# Review of an antibody Fv designed against a heavy-metal-associated domain

The target was a heavy-metal-associated domain-containing protein from Myxococcia.

Target sequence (its residues carry no prefix): MSEAQTILHVRGMTCGHCVKHVGEALRKVPGVVSAEVDLAAGTARVTHAPTAAVDQMIAAVEDAGYDSSTSA

Starting Fv (heavy chain H: and light chain L:, each numbered sequentially): VH: QVQLVQSGAEVKKPGASVKVSCKVSGYNIYDLRMHWVRQAPGKGLEWMGGFSAKYNYIIYAQKFQGRVTMTEDTSTDTAYMELSSLRSEDTAVYYCATAQKRPGGGLVLDPWGQGTLVTVSS VL: QSVVTQPPSVSAAPGQKVTISCSGSSSDDGYMVVSWYQQLPGTAPKLLIYDNNKRPSGIPDRFSGSKSGTSATLGITGLQTGDEADYYCGTYDFSSGAIVFGGGTKLTVL

In silico complex, binder last:
């Protein structure tokens, strides 16, 4: 079993649609298995292959119009 | 204040390629999302795709996939859009623009370059 | 799969009010955030309204936006001849990552 987790800090999420949109963006990134988005905490917990590019996860969320980073 | 200045008008024959440039001033292109939109004469706006140099992240409109290439040269703060296998239907004004993130998600385009007319004629 | 639709033209006299509609058919559970762009003759588009109803710096308050569900409206009061332009609504399609424009509305001030 070869899975890693990354926590992204996401700004600009204002409602439940944003949770859906961020999750959709993350699941499009090669190697992402799942994404658990927490609106109140402003985070996304991404389960992914160790080889998945974290910068591409950030970029996908940014392309959907949200701010994201690996640090708060 | 970010300004976008595009290369001059071009005339091309069918089957050729065109590479339009968009020079950024007042900001570092590395941190921008550069998008391209075209407008055929008398027609509406058509989004072509976007590029982020910071993440080397590219998205092309499906219609142009396989014919369009978007690149940036961060040392000169210049974005490029190259469209190959040109047809007469590709005659249009090509705009670069920066994409801005908005609360609640999504992108808007602000500012825009002045546009580059590309004419494809035999 | 977002699609937005605008009337092809509207007209009104100087000093009057006009509205331009933008109707979406998004499958995103009715979620749509609308921007408006003004394109004066022979010029590049300019952002006029973002986030449904907000104006960038420099846009006078006689330009306004509103949205109800997937139906959006640009309002222009105190019409001036310099307002003659094409107006485009735009939205972001979260499923595809595309920016989607309406077909544009030509405003004539008579």
């Amino acid at each position: 079993m070869s899975e890693a987790q990354t926590i992204l800090h996401v700004r600009g999420m204002t409602c439940g649609h944003c949770v859906k949109h961020v999750g959709e963006a993350l699941r499009k990134v090669p190697g992402v298995v799942s994404a658990e988005v927490d609106l109140a905490a402003g985070t996304a917990r991404v389960t992914h292959a160790p080889t998945a590019a974290v910068d591409q996860m950030i970029a996908a969320v940014e392309d959907a119009g949200y701010d994201s980073s690996t640090s708060a | 204040q970010v300004q976008l200045v595009q290369s001059g008008a071009e005339v091309k024959k069918p089957g050729a390629s065109v590479k339009v440039s968009c020079k950024v001033s007042g900001y570092n292109i590395y941190d921008l999302r550069m998008h391209w939109v075209r407008q055929a004469p008398g027609k509406g706006l058509e989004w072509m795709g976007g590029f982020s140099a910071k993440y080397n992240y590219i998205i092309y409109a499906q219609k142009f996939q396989g014919r369009v290439t978007m690149t940036e040269d961060t040392s000169t703060d210049t974005a490029y859009m190259e469209l190959s296998s040109l047809r007469s239907e590709d005659t249009a004004v090509y705009y670069c623009a920066t994409a801005q993130k908005r609360p609640g998600g999504g992108l808007v385009l602000d500012p825009w370059g002045q546009g580059t007319l590309v004419t494809v004629s035999s | 799969q977002s699609v937005v639709t605008q009337p092809p033209s509207v007209s009104a006299a100087p000093g009057q009010k006009v509205t331009i509609s933008c109707s979406g058919s998004s499958s995103d559970d009715g979620y749509m955030v609308v921007s408006w762009y003004q394109q004066l003759p022979g010029t590049a588009p300019k952002l006029l309204i973002y986030d449904n109803n907000k104006r960038p710096s420099g846009i006078p308050d006689r330009f306004s936006g509103s949205k109800s569900g997937t139906s959006a409206t640009l309002g222009i009061t105190g019409l001036q001849t310099g307002d003659e332009a094409d107006y485009y609504c735009g939205t972001y399609d979260f499923s595809s990552g595309a920016i989607v424009f309406g077909g544009g509305t030509k405003l004539t001030v008579l």

Nothing was measured in a laboratory: every structure and effect described here is a computed prediction.

## CDR-L3, CDR-L1 and CDR-H3

The first mutant combined L:F94R and L:S96G in CDR-L3. L:Phe94 had rested against the target's His21, Ala64 and Tyr66, with its backbone hydrogen-bonded to Lys28, while L:Ser96 only grazed Lys28. Predicted binding was greatly reduced, and the starting design remained the current lead. The mutant could not be placed reliably on the target. Arginine may have suited the largely nonpolar site poorly, or glycine may have loosened the loop; the pair did not separate these effects.

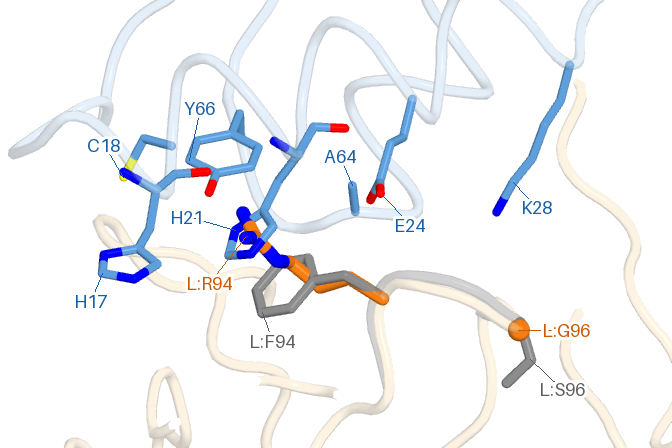
L:F94R and L:S96G overlaid on the earlier pose near the target's His21, Lys28, Ala64 and Tyr66, with old side chains gray, new ones orange and target residues blue. The close-ups each come from a single predicted structure, whose polar contacts are dashed; the discussion ignores those that don't recur across predictions.

L:D28Q removed a charge from CDR-L1, where the aspartate had formed a salt bridge with the target's Lys20 and both touched and hydrogen-bonded to His21. This mutant was predicted to bind worse. The glutamine merely brushed His17, and L:Ser95 lost its backbone bond to Lys28, although H:Leu107 gained contact with Asp63. A longer, neutral side chain apparently could not stand in for a short acid beside the lysine and histidine.

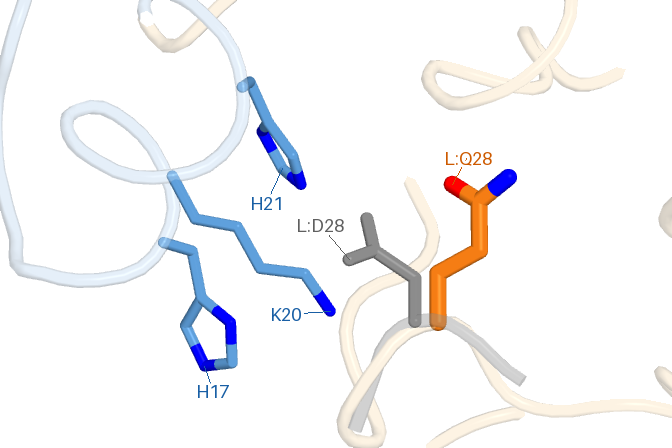
L:D28Q with the target's His17, Lys20 and His21.

In CDR-H3, H:G105Q added a side chain to a glycine that lay loosely against the target's Gly12, Ala64, Gly65 and Tyr66. Predicted binding was essentially unchanged, and the replacement was not kept. The glutamine settled against Gly65. H:Arg33 moved its salt bridge from Glu62 to Asp63, and H:Lys101 let go of Glu62, which instead met H:Tyr55 and H:Arg102. These gains and losses seem to have cancelled.

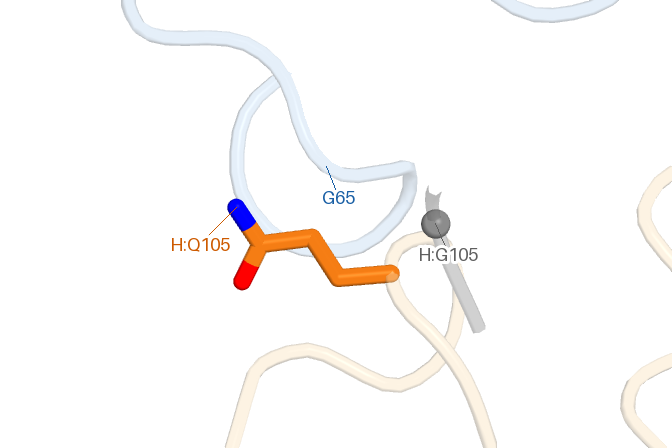
H:G105Q beside the target's Gly65, with the old binder overlaid on the new pose.

L:Y92F took the hydroxyl off a CDR-L3 tyrosine that had hydrogen-bonded to the backbone of the target's Asp63 and leaned on Ala64. The mutant came out behind in the prediction. The ring still reached Ala64, but the hydrogen bond was gone. Elsewhere, H:Arg33 gained a salt bridge to Asp63 and H:Gly104 lost its backbone bond with Gly12. The missing hydroxyl was the simplest explanation, since it had satisfied a backbone group at the end of a target helix.

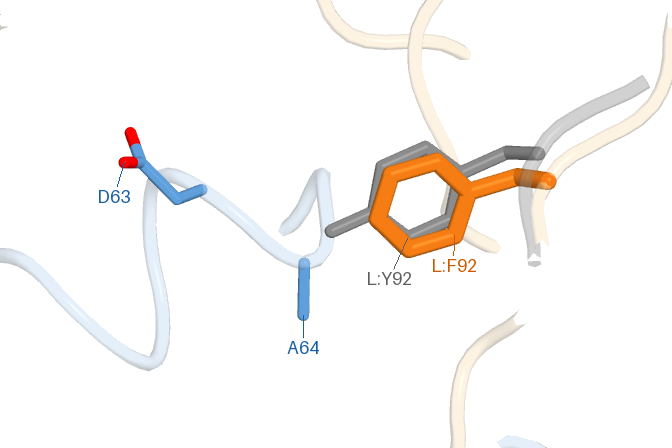
L:Y92F with the target's Asp63 and Ala64.

H:L107R put a positive charge in CDR-H3, where leucine had made only glancing contact with the target's Glu62, Asp63 and Gly65. The replacement was predicted to be harmless but no real help, so the current lead stood. Arginine lay against Asp63 and hydrogen-bonded to the backbones of Glu62 and Asp63, without forming a salt bridge. H:Arg33 and L:Tyr92 also gained contact with Asp63, but H:Arg33 and H:Lys101 gave up contacts with Glu62, and the bond between H:Gly104 and Gly12 disappeared. The new interactions probably just offset the old.

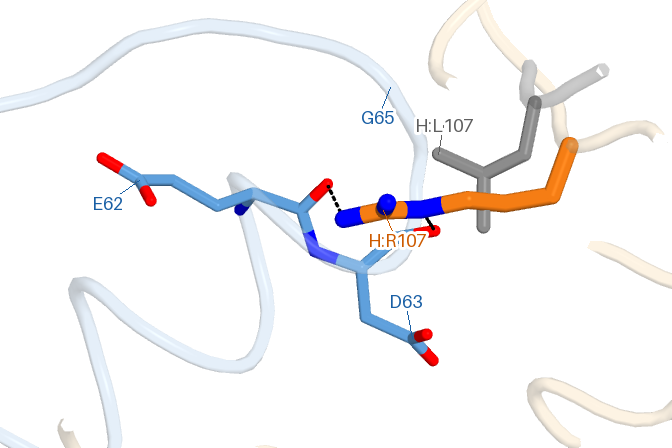
H:L107R with the target's Glu62, Asp63 and Gly65.

The next mutant paired H:G106R with L:F94K. H:Gly106 had shared a backbone hydrogen bond with the target's Ala64, the same residue that L:Phe94 covered along with His21 and Tyr66. It was predicted to bind far more weakly, and no dependable pose emerged. Long, charged side chains converging on a small alanine could have crowded the site or buried charge, though either replacement might have been responsible.

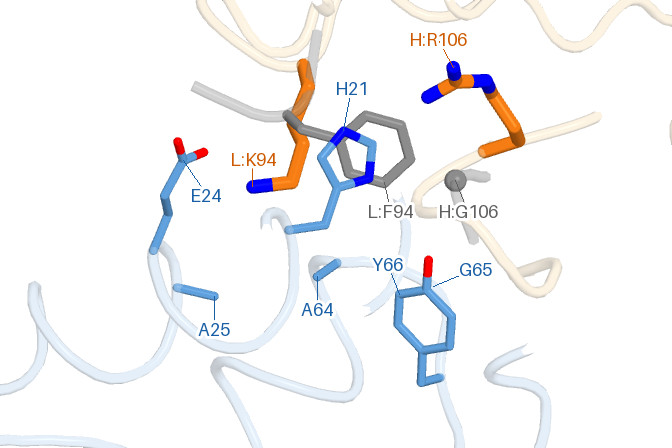
H:G106R and L:F94K near the target's His21, Ala64, Gly65 and Tyr66.

## The CDR-H2 tyrosines and CDR-L3

H:Y57L was made together with L:S96W. H:Tyr57 had lain across Ala59, Ala60 and Asp63 on a target helix, whereas L:Ser96 sat at the margin near Lys28. Predicted binding was reduced. Leucine kept Ala59 and Asp63 but lost Ala60, and H:Tyr55 lost its backbone bond to Gln56. The tryptophan scarcely engaged Lys28. Poorer coverage of the helix was a plausible cause, although a cost from the bulky tryptophan could not be excluded.

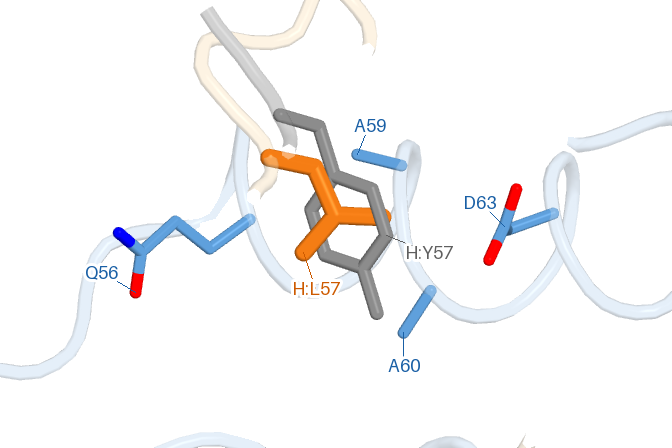
H:Y57L with the target's Gln56, Ala59, Ala60 and Asp63.

Another mutant carried H:Y55K and L:S95D. H:Tyr55 had covered the target's Asp55, Ile58 and Ala59 and bonded to Gln56 through its backbone; the backbone of L:Ser95 had bonded to Lys28. The pair fell far behind in the prediction and yielded no trustworthy complex. On paper, each new charge complemented a nearby target residue. Losing the ring over Ile58 and Ala59 may have outweighed that, or the aspartate may have disturbed CDR-L3.

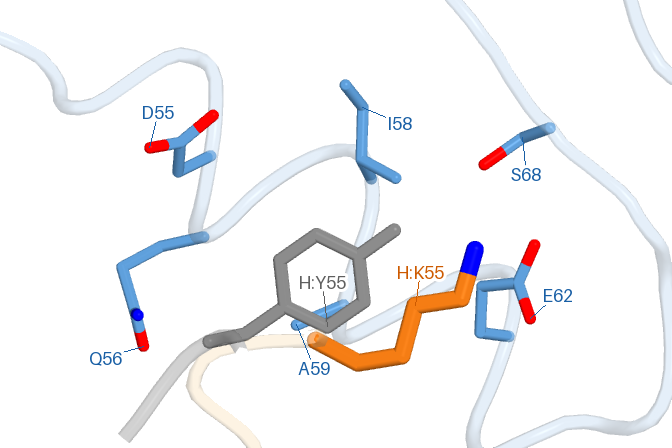
H:Y55K overlaid on the earlier pose beside the target's Asp55, Gln56, Ile58 and Ala59.

H:Y57K and L:F94Y then changed both the ring over the target's Ala59, Ala60 and Asp63 and the ring against His21, Ala64 and Tyr66. Together they were predicted to be very harmful, and the binding position became uncertain. Lysine would offer the alanines less flat surface, and the added hydroxyl at L:94 might have lacked room or a partner. Neither explanation was tested separately.

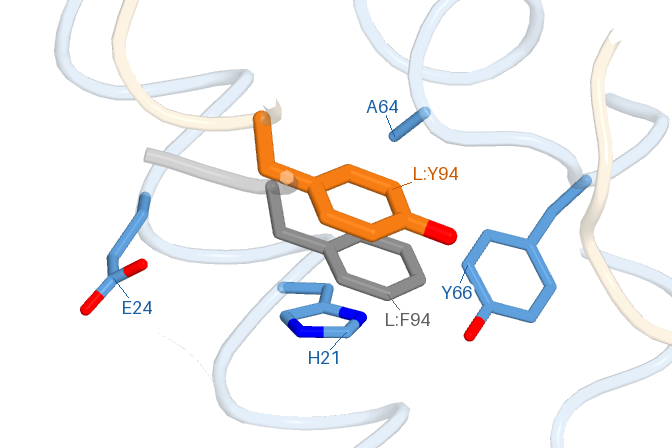
L:F94Y near the target's His21, Glu24, Ala64 and Tyr66.

The same positions were next given H:Y57F and L:F94P, removing the hydroxyl from the ring over the target's Ala59 and Ala60 and putting proline in place of the ring against His21. This mutant was predicted to bind much worse, again without a reliable pose. Proline was the likelier culprit, because it both shortens the side chain and constrains the backbone, but the milder heavy-chain replacement was never tried alone.

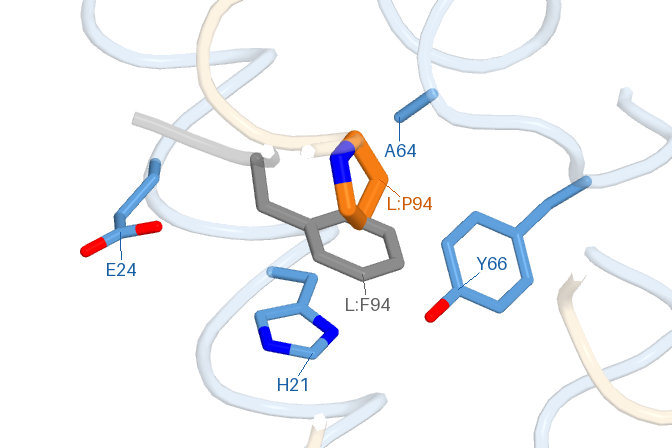
L:F94P overlaid on the earlier pose near the target's His21, Glu24, Ala64 and Tyr66.

## CDR-H2 and the neighboring CDR-H1

H:S52Y enlarged a CDR-H2 serine that had no persistent contact with the target. Predicted binding was improved, and this mutant became the current lead. The tyrosine itself only skimmed Ala59, Glu62 and Asp63. Around it, H:Arg33 added a salt bridge to Asp63, H:Tyr57 reached Gln56, and H:Leu107 closed against Asp63. H:Gly104 lost its bonds to Gly12 and Tyr66, and L:Ser95 its bond to Lys28. The ring may have filled a gap and settled the heavy chain against the helix, though its own light contacts explained little.

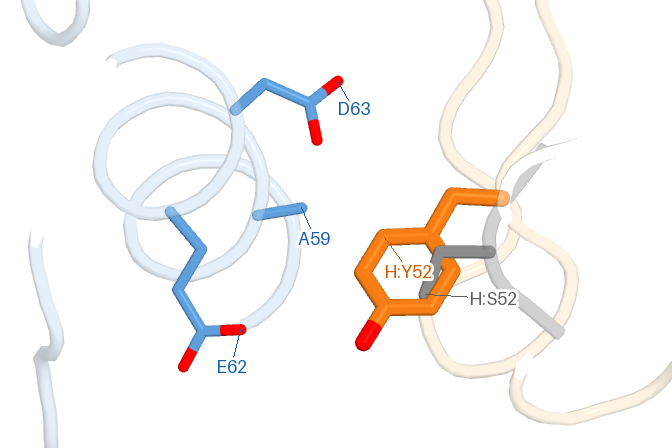
H:S52Y with the target's Ala59, Glu62 and Asp63.

On that background, H:Y52W was combined with H:M34I. The tyrosine had been just within reach of the target's Ala59, Glu62 and Asp63, and H:Met34 in CDR-H1 had no stable target contact. The mutant was predicted to bind more tightly, and both replacements passed into the current lead. Tryptophan pressed against Ala59 and Glu62, while isoleucine stayed out of the interface. H:Gly104 gained a backbone bond with Gly65 and L:Asp29 one with His17; H:Arg33 lost its salt bridge to Glu62. The larger ring probably filled the space better, but an indirect contribution from isoleucine remained possible.

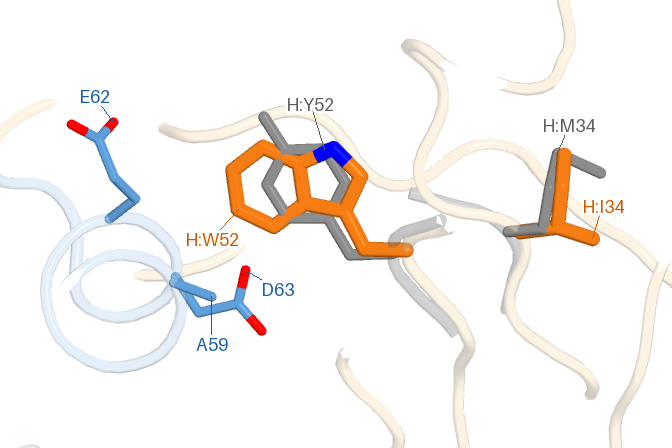
H:Y52W and H:M34I with the target's Ala59, Glu62 and Asp63.

## The loops facing His21, Asp67 and Gln56

L:D29F and L:F94L were tried together. In the current lead, L:Asp29 had a salt bridge to the target's Lys20 and a backbone bond to His17, and L:Phe94 touched His21 and Ala64. Predicted binding dropped sharply. The phenylalanine at L:29 found no lasting contact, the leucine held His21 but missed Ala64, and L:Asp28 lost its hydrogen bond to His21. The loss of charge pairing and the shorter reach at L:94 could both have contributed.

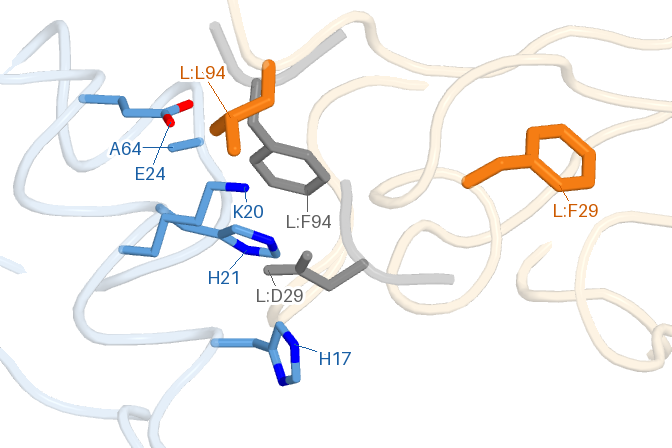
L:D29F and L:F94L with the target's His17, Lys20, His21 and Ala64.

H:K101N shortened and neutralized a CDR-H3 lysine. It had formed salt bridges with the target's Glu62 and Asp67, lain against Glu62 and Gly65, and hydrogen-bonded to the backbone of Tyr66. The replacement was predicted to be harmful and was dropped. Asparagine managed only a hydrogen bond to the backbone of Glu62, which suggested that length and positive charge were needed to span the acidic residues.

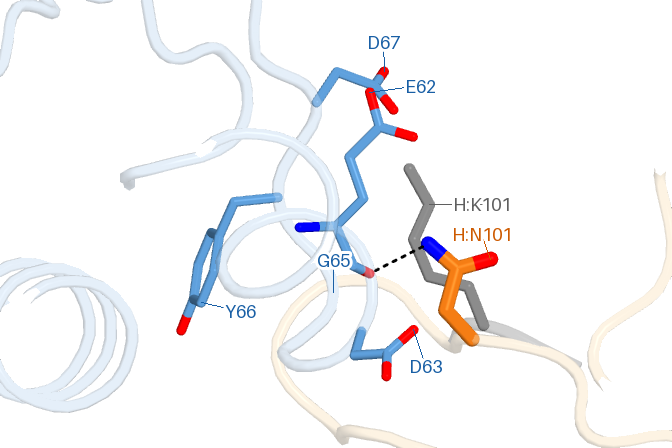
H:K101N with the target's Glu62, Gly65, Tyr66 and Asp67.

H:N56F was paired with L:S96N. H:Asn56 in CDR-H2 had bonded to the target's Gln56 through its backbone, and L:Ser96 was still only marginally near Lys28. The mutant came out about level in the prediction, so neither replacement was adopted. Phenylalanine preserved the backbone bond, and asparagine remained at the edge of Lys28. Neither side chain appeared to do much at the interface.

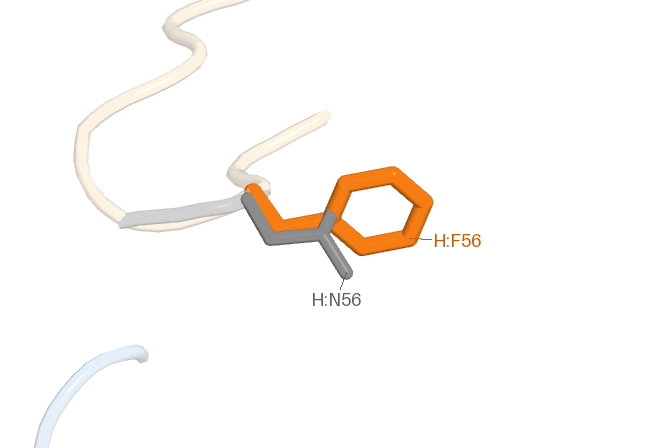
Close-up of H:N56F, with no target residue near enough to be drawn.

## The complete interface

The best design overall differed from the start by H:M34I and H:S52W, the latter reached by way of tyrosine. It was predicted to bind far better than the starting Fv, with a confidently modelled interface.

Final Fv: VH: QVQLVQSGAEVKKPGASVKVSCKVSGYNIYDLRIHWVRQAPGKGLEWMGGFWAKYNYIIYAQKFQGRVTMTEDTSTDTAYMELSSLRSEDTAVYYCATAQKRPGGGLVLDPWGQGTLVTVSS VL: QSVVTQPPSVSAAPGQKVTISCSGSSSDDGYMVVSWYQQLPGTAPKLLIYDNNKRPSGIPDRFSGSKSGTSATLGITGLQTGDEADYYCGTYDFSSGAIVFGGGTKLTVL

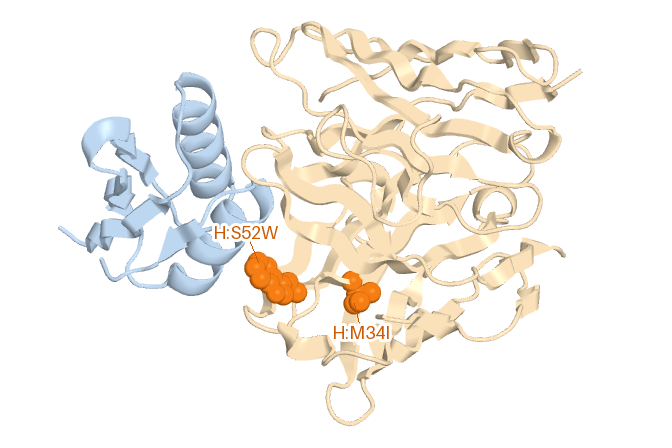
The final complex, with the target pale blue, the binder pale orange, and side chains that differ from the start, H:Ile34 and H:Trp52, as orange spheres.

## What the target wants from a binder

The predictions favored broad aromatic coverage of the target helix running from Asp55 to Ala64. The gains came with a large ring at H:52, with tryptophan alongside H:Ile34 doing best, next to H:Tyr55 and H:Tyr57. On the light chain, they favored keeping L:Phe94 against His21 and Ala64. Every mutant that changed it fared far worse, though each also carried another replacement. Tyrosine was preferred to phenylalanine at L:92, even though its hydrogen bond to Asp63 was not evident in the final model.

The favored charges were a long, positive side chain at H:101 between the target's Glu62 and Asp67, and short acids at L:28 and L:29 facing Lys20. H:Arg33 paired with Asp63 and L:Tyr31 lay against His17 and His21, but neither was varied. H:Gly104 and H:Gly106 supplied backbone bonds to Gly65 and Ala64.

The replacements tried at H:105 and H:107, and the pair at H:56 and L:96, were tolerated without predicted gain. The predictions argued against neutralizing the established salt bridges and, less directly, against trading the contacting aromatic rings for smaller or charged side chains, even where an opposite charge lay nearby on the target.